# Reading a minibinder interface on a bacterial cupin domain

The target, a bacterial cupin domain-containing protein: MMIEEQPWGRLEWMVSGALGNSTTMTVGRCYIRPGEQNPRHYHPNCDEVLHVLQGTIEHSVDDERVRMGPGDTISIPAGRVHNARNLGADEAIFVIAFSSPERQVVGE

The starting design, a 79-residue minibinder: SSSSKYLMNGEQFMEFLIEFARELAKNVGDEAQFLAAIELLEKMFRRYARKYGLSEEEIENFERKIANFREEVLEELRR

Folding the sequences together gives this model.
């Protein structure tokens, strides 16, 4: 498992081309600290599915916003600008899965 | 009425979970990483099942499918 630390939280990768255990997918967990959010960004080369395990987030795709809690799942097509803001007082945790072994990230 | 078009309904989620499991089967890698991914898949299912009140039979059927899939992949990895 590979960990990427960020000012707003962290990413923990379990499956990817870089880890040598997939030729088709990237899968990990995203952790966002209370009151924080990750930067708006998009993935030009893959779709993303996000499933909330813990917490309440406001997720945005382009100009649309939706509140998500544990058990909610969202699908984000490639090229769509998105991010998640933790609305709660505890750490938000969600699964992120990508349809590529090497996801690309481009800032807004 | 206030849900985003990007949110998955129950059928879409279950289809995704099945496809996710199939993609994990294509993995060529170490056993521990595969088992961790399967644990994550089961956690996602449990959150879903709790939220939408799946019946005991529905839960049992899905858990059985995951257990069979896990054993099938482990046998191939141990080859």
């Amino acid at each position: 498992m590979m960990i990427e630390e960020q000012p707003w939280g962290r990413l923990e990768w379990m499956v990817s081309g870089a880890l040598g255990n997939s030729t088709t997918m990237t899968v990990g967990r995203c952790y966002i600290r209370p009151g924080e959010q990750n930067p708006r960004h998009y993935h030009p080369n893959c779709d993303e599915v996000l499933h909330v395990l813990q917490g309440t987030i406001e997720h945005s795709v382009d100009d649309e916003r939706v509140r998500m809690g544990p058990g909610d799942t969202i699908s984000i097509p490639a090229g769509r600008v998105h991010n998640a803001r933790n609305l709660g007082a505890d750490e938000a945790i969600f699964v992120i899965a990508f349809s590529s072994p090497e996801r690309q990230v481009v800032g807004e | 009425s206030s849900s985003s078009k990007y949110l998955m309904n129950g059928e879409q989620f279950m289809e995704f979970l099945i496809e996710f499991a199939r993609e994990l089967a294509k993995n060529v890698g170490d056993e521990a990483q595969f088992l961790a991914a399967i644990e994550l898949l089961e956690k996602m299912f449990r959150r879903y099942a709790r939220k939408y009140g799946l019946s005991e039979e529905e839960i049992e059927n899905f858990e059985r499918k995951i257990a069979n899939f896990r054993e099938e992949v482990l046998e191939e990895l141990r080859r």

The site was a largely nonpolar surface of target strands and adjoining loops. The binder's N-terminal loop paired its backbone with target Thr73 and Ser75. Its first helix laid Phe13, Phe16 and Phe20 across a patch including target Met25, Val27, Val49 and His51. Its second helix ran past target Asn21, Met14, Arg29, Val95 and Leu53 toward Asp72.

Every structure and outcome here came from a computational prediction, and none was measured in a laboratory. Each trial mutated the best design so far and was judged against it.

## The N-terminal loop and the second helix

Trial 1 changed binder leucine 7 to arginine. The leucine had rested against target Val66, Met68 and Ile74. The resulting binder was predicted to be far looser than the starting design, which was kept. It could not be placed reliably on the target, probably because a charged group pays heavily for giving up water in such a greasy patch.

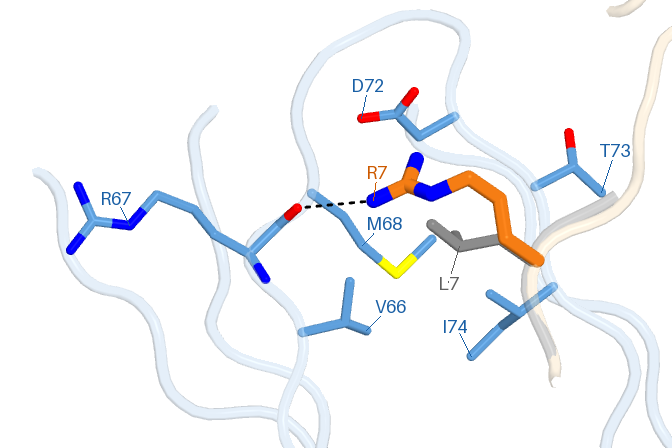
Binder leucine 7 to arginine near target Val66, Met68 and Ile74, with the old side chain gray, the new one orange and target residues blue. In every panel, a dashed line is a polar contact in that particular model; a bond that most other predictions lack is treated as absent in the text.

Trial 2 changed binder glutamine 33 to phenylalanine. The glutamine, in the second helix, had leaned on target Asn21 and hydrogen-bonded to it. This variant was modelled as a better binder and became the best design so far. Phe33 lost the hydrogen bond but lay against both Asn21 and target Val15, suggesting that nonpolar contact was worth more here. Elsewhere, binder Lys5 and Tyr6 lost their interactions with target Arg80, one repulsive and the other a hydrogen bond.

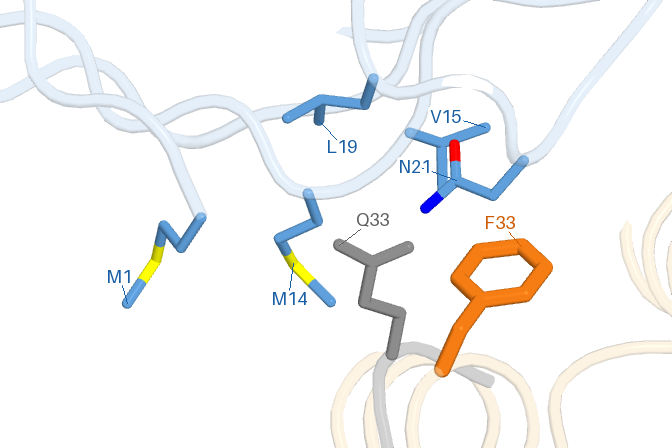
Binder glutamine 33 to phenylalanine, with target Met14, Val15 and Asn21.

Trial 3 combined binder tyrosine 6 to methionine, leucine 40 to methionine and methionine 44 to leucine. Tyr6 had touched target Val61, Glu64, Ile74 and Pro77 while pairing with the Ser75 backbone. Leu40 had met target Met14 and Val95, and Met44 had met His51 and Val95. The combination was predicted to hurt binding severely and was dropped. No dependable bound structure emerged, and no single mutation could be blamed. Even swaps that preserve hydrophobic character change shape, which may have spoiled the fit.

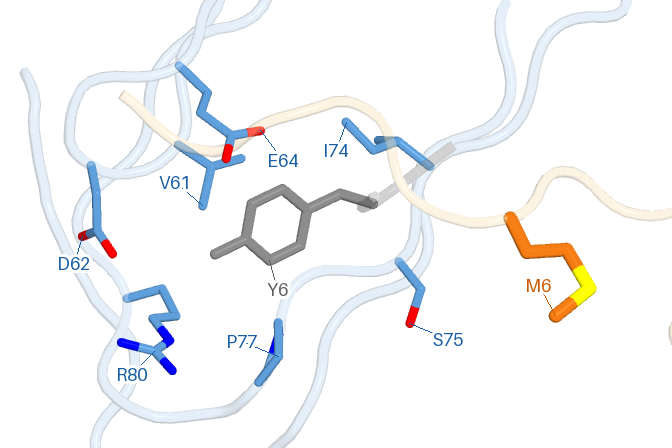
Binder tyrosine 6 to methionine, overlaid on the earlier design's pose, with target Val61, Glu64, Ile74 and Pro77.

## The second helix opposite target Arg29

Trial 4 changed binder lysine 43 to proline. The lysine had lain against target Leu53, its positive charge close to that of target Arg29. Binding was computed to be far looser than for the best design so far, and the proline was discarded. The variant had no trustworthy position on the target. Proline lacks the amide hydrogen that a helix needs, so backbone distortion probably outweighed any relief from removing the charge.

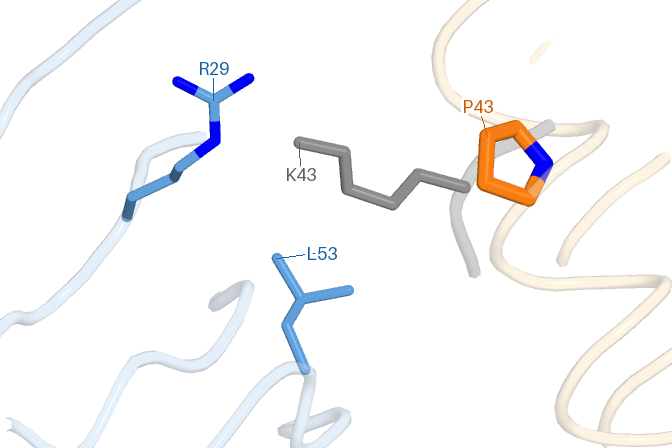
Binder lysine 43 to proline, with target Arg29 and Leu53.

Trial 5 changed the same lysine 43, beside target Leu53 and Arg29, to arginine. The prediction made this a worse binder, so lysine stayed. Arg43 kept the Leu53 contact and still held a positive charge near Arg29. Its bulkier charged group may have been harder to accommodate, although the contacts themselves showed no difference.

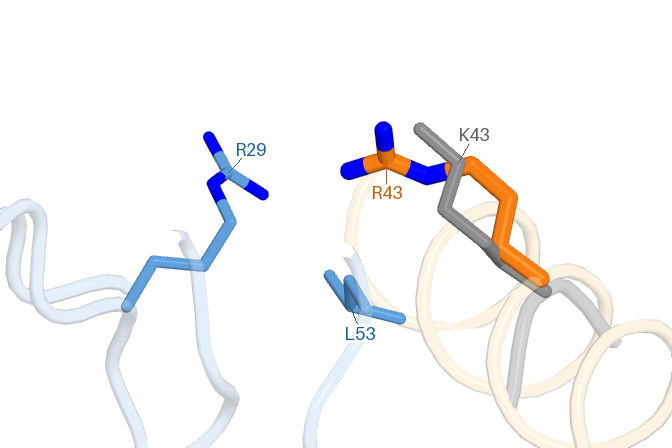
Binder lysine 43 to arginine, with target Arg29 and Leu53.

Trial 6 changed lysine 43, still facing target Leu53 and Arg29, to glutamate. This was predicted to help binding greatly, and the variant became the best design so far. Glu43 retained the Leu53 contact and formed a salt bridge with Arg29. The likely explanation was that repulsion had become attraction in a side chain well suited to a helix. The gain came even though binder Lys5 again approached target Arg80.

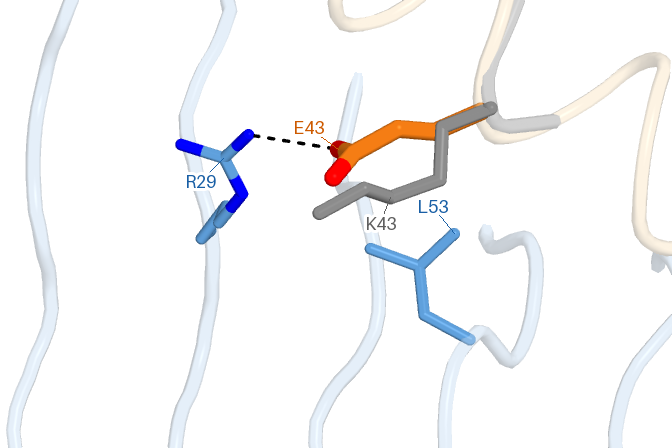
Binder lysine 43 to glutamate, with target Arg29 and Leu53.

## Nonpolar contacts around the site

Trial 7 changed binder phenylalanine 33 to isoleucine. The ring by then rested on target Met14 and Asn21. The new binder was expected to be tighter, and isoleucine was carried forward. Ile33 only grazed Met14, Val15 and Asn21, so its own contacts did not explain the gain. Binder Leu24 picked up target Met25 while binder Leu40 lost touch with Arg29, hinting that the smaller side chain let the helices settle differently.

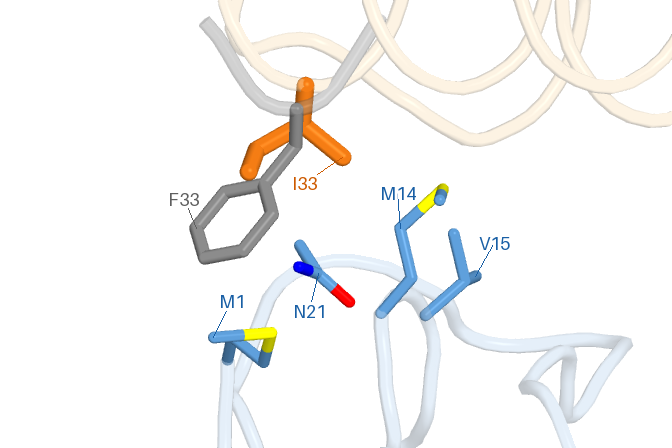
Binder phenylalanine 33 to isoleucine, with target Met14, Val15 and Asn21.

Trial 8 changed binder leucine 7, the loop residue against target Val66, Met68 and Ile74, to valine. The variant was modelled as about as good a binder as the best design so far, which kept its leucine. Val7 reached Val66 and Ile74 but not Met68, and binder Ser4 lost its hydrogen bond to target Glu64. Taken with the arginine result, this suggested that nonpolar character mattered more here than exact length.

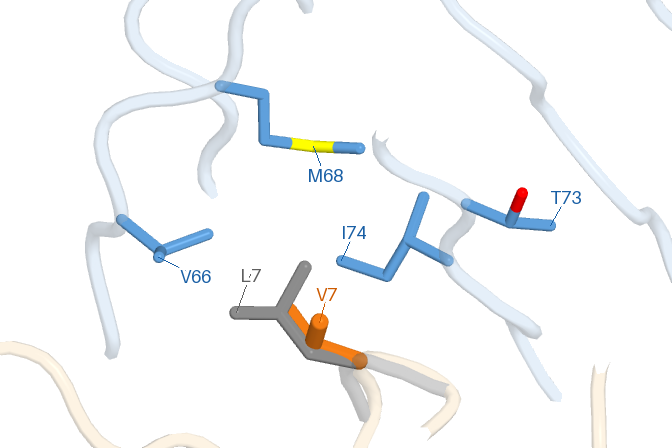
Binder leucine 7 to valine, with target Val66, Met68 and Ile74.

Trial 9 changed binder leucine 24 to glutamine. The leucine, in the first helix, had sat against target Met25. The mutation was predicted to hurt binding badly and was rejected. Gln24 merely brushed target Val15, Met25 and Val27, and a new hydrogen bond from binder Tyr52 to target Asp72 did not compensate. A polar amide probably fitted poorly among these hydrophobic neighbours.

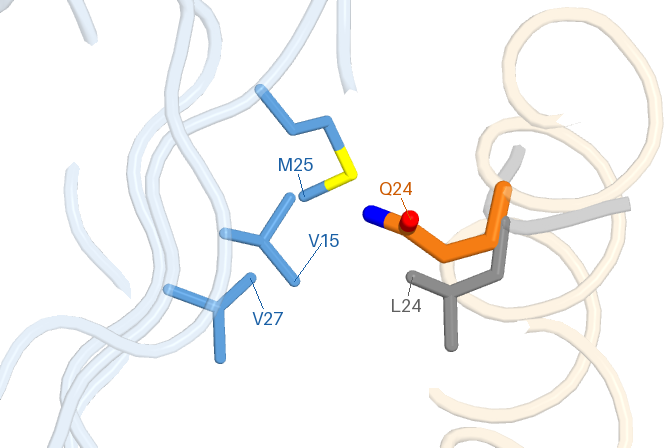
Binder leucine 24 to glutamine, with target Val15, Met25 and Val27.

Trial 10 combined binder leucine 24 to lysine, isoleucine 33 to valine and leucine 40 to tryptophan. Leu24 had contacted target Met25, Ile33 had skimmed Met14, Val15 and Asn21, and Leu40 had met Met14 and Val95. Predicted binding was far looser, and none of these was kept. The complex was too uncertain to yield contacts. A charge at position 24 or a large ring at position 40 could each have been responsible.

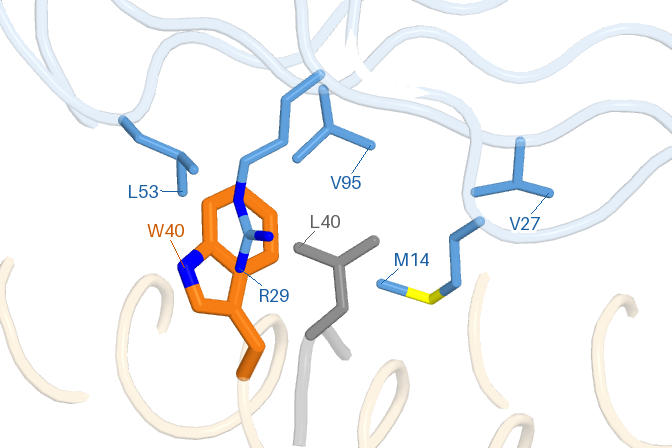
Binder leucine 40 to tryptophan, overlaid on the earlier design's pose, with target Met14, Val27, Arg29 and Val95.

Trial 11 changed binder alanine 36 to glycine, glutamate 43 to proline and tyrosine 48 to valine, all in the second helix. Ala36 and Tyr48 had lightly touched target Met14 and Gly71, respectively, while Glu43 had bridged to Arg29 and contacted Leu53. This was computed to be a far worse binder and was set aside. It found no convincing bound arrangement. All three replacements favor helices less than the originals, and proline also removed the salt bridge, so several causes were plausible.

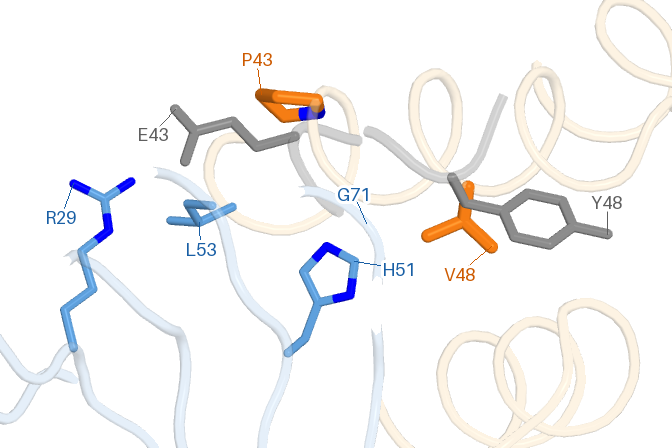
Binder glutamate 43 to proline and tyrosine 48 to valine, with target Arg29, Leu53 and Gly71.

Trial 12 combined binder serine 4 to methionine, phenylalanine 13 to histidine and leucine 40 to tryptophan. Ser4 had hydrogen-bonded to target Glu64 and touched Val66, Phe13 had lain on His51 and Thr73, and Leu40 on Met14 and Val95. The set was predicted to damage binding heavily and was dropped. Again no reliable complex formed in the model. Sharing Trp40 with trial 10 made crowding there a suspect, but the lost serine hydrogen bond and the more polar ring at position 13 were also candidates.

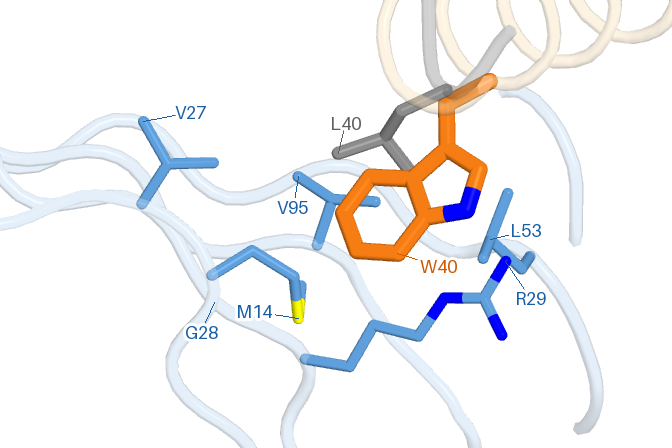
Binder leucine 40 to tryptophan, with target Met14, Val27, Arg29, Leu53 and Val95.

## Polar edges and the paired backbone

Trial 13 changed binder lysine 5 to arginine. This loop lysine had touched target Glu64 while sitting near the like charge of target Arg80. Predicted binding was on par with the best design so far, so lysine remained. Arg5 made a salt bridge with Glu64. Such a pair may add little at the edge of an interface, where water competes for both charges.

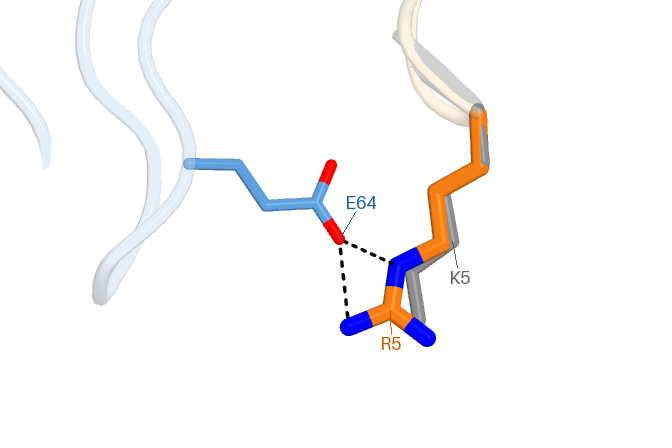
Binder lysine 5 to arginine, with target Glu64.

Trial 14 combined binder asparagine 27 to aspartate, arginine 47 to histidine and tyrosine 48 to phenylalanine. Asn27 had hydrogen-bonded to target Thr23 and Thr24. Arg47 had touched target Leu53 and Pro70 and hydrogen-bonded to the Leu53 backbone, while Tyr48 had grazed Gly71. The variant was modelled as a much worse binder and was not retained. Asp27 hydrogen-bonded to Ser22, Thr23 and Thr24, His47 kept only the side-by-side contact with Leu53, and Phe48 brushed His51 and Gly71. Partly burying the aspartate's charge or losing Pro70 may have been costly; either way, added hydrogen bonds did not rescue the set.

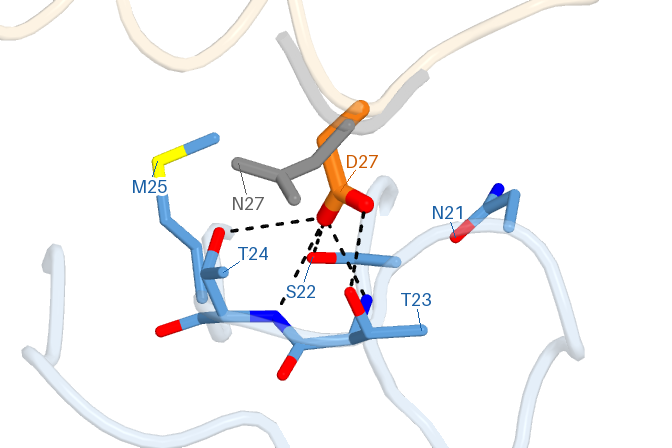
Binder asparagine 27 to aspartate, with target Ser22, Thr23 and Thr24.

Trial 15 changed binder methionine 8 to tyrosine. The methionine had contacted target Val49 and Thr73 and paired with the Thr73 backbone. This was expected to hurt binding, and methionine stayed. Tyr8 preserved those interactions and also reached target Ser75, so lost contacts could not explain the result. A rigid ring may have fitted less comfortably than a flexible chain.

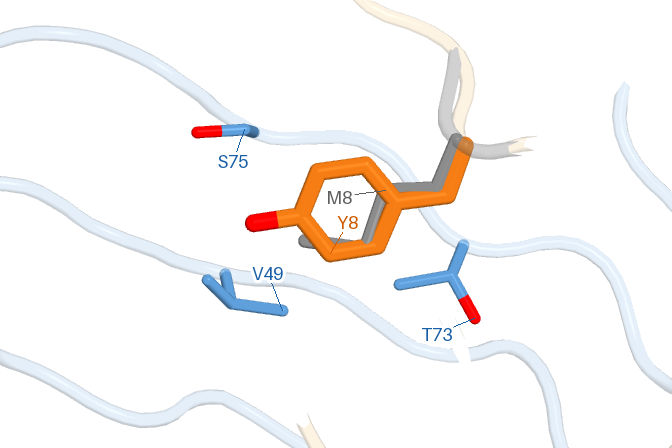
Binder methionine 8 to tyrosine, with target Val49, Thr73 and Ser75.

## The faces of both helices and the adjoining loops

Trial 16 combined binder leucine 40 to methionine, arginine 47 to leucine and tyrosine 52 to histidine. Leu40 had met target Met14 and Val95, Arg47 had engaged Leu53 and Pro70, and Tyr52 had no persistent target contact. The binder was predicted to be tighter and became the best design so far. Met40 added target Val27 and Arg29 to its neighbours, Leu47 kept Leu53 and Pro70 without the backbone hydrogen bond, and His52 still had no lasting partner. Binder Val28 gained target Val15, while Glu43 lost its salt bridge. Broader nonpolar contact may have outweighed the polar losses, but the credit belonged to the set.

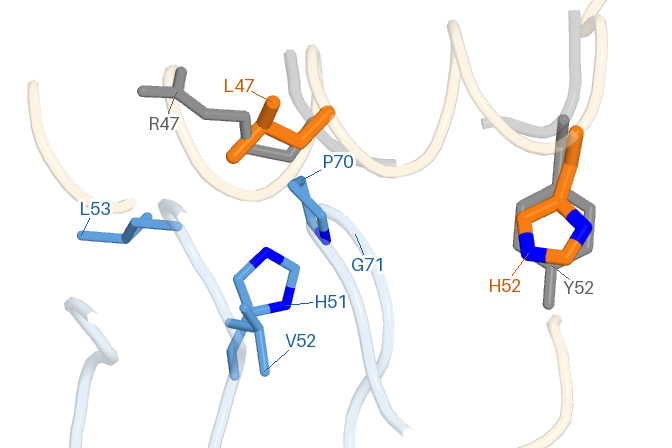
Binder arginine 47 to leucine and tyrosine 52 to histidine, with target His51, Leu53, Pro70 and Gly71.

Trial 17 combined binder tyrosine 6 to methionine, glutamate 23 to glycine and valine 28 to isoleucine. Tyr6 had contacted target Val61, Glu64, Ile74 and Pro77, with hydrogen bonds to Ser75 and Arg80. Glu23 had hydrogen-bonded to target Thr24 and touched Met25, and Val28 had met Val15. The variant was computed to bind about as well as the best design so far and was not adopted. Met6 lost Pro77 and those hydrogen bonds but gained Val66, Gly23 scarcely reached Met25, and Ile28 kept Val15. Binder Lys5 also moved away from Arg80, so gains and losses may have cancelled.

Since Met6 was tolerated here and Met40 in trial 16, suspicion for trial 3 shifted toward methionine 44 to leucine, although that mutation was never tested alone and the backgrounds differed.

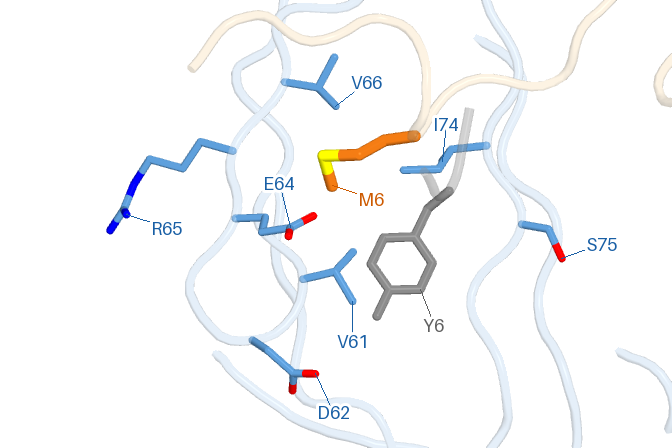
Binder tyrosine 6 to methionine, with target Val61, Glu64, Val66 and Ile74.

## What the target wants from a binder

The best design overall came from trial 16: SSSSKYLMNGEQFMEFLIEFARELAKNVGDEAIFLAAIEMLEEMFRLYARKHGLSEEEIENFERKIANFREEVLEELRR

It carried Ile33, Met40, Glu43, Leu47 and His52. Its interface was modelled with confidence, and its predicted binding was far better than that of the starting design.

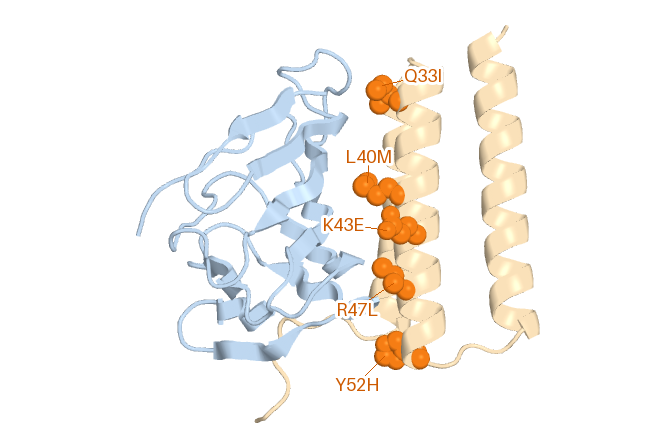
The whole final complex, with the target pale blue, the binder pale orange and side chains that differ from the start as orange spheres.

In the binder's N-terminal loop, the predictions favored leucine or valine at position 7 against target Val66 and Ile74, and methionine over tyrosine at position 8, where the backbone paired with target Thr73. Positions 5 and 6 appeared more forgiving. In the first helix, they favored leucine over glutamine at position 24. Binder Phe13, Phe16 and Phe20 remained central contacts, though none was varied alone.

In the second helix, the predictions favored a nonpolar residue at position 33, with isoleucine ahead of phenylalanine, and glutamate at position 43 near target Arg29. That salt bridge was absent from the final model, so avoiding a positive charge may have mattered as much as forming the pair. Met40 and Leu47 were favored as part of a set, flanking the retained Met44 on target His51 and Val95.

The predictions argued against charged or polar groups at binder positions 7 and 24, and against positive charge or proline at position 43. Less directly, they warned against tryptophan at position 40 and leucine at position 44.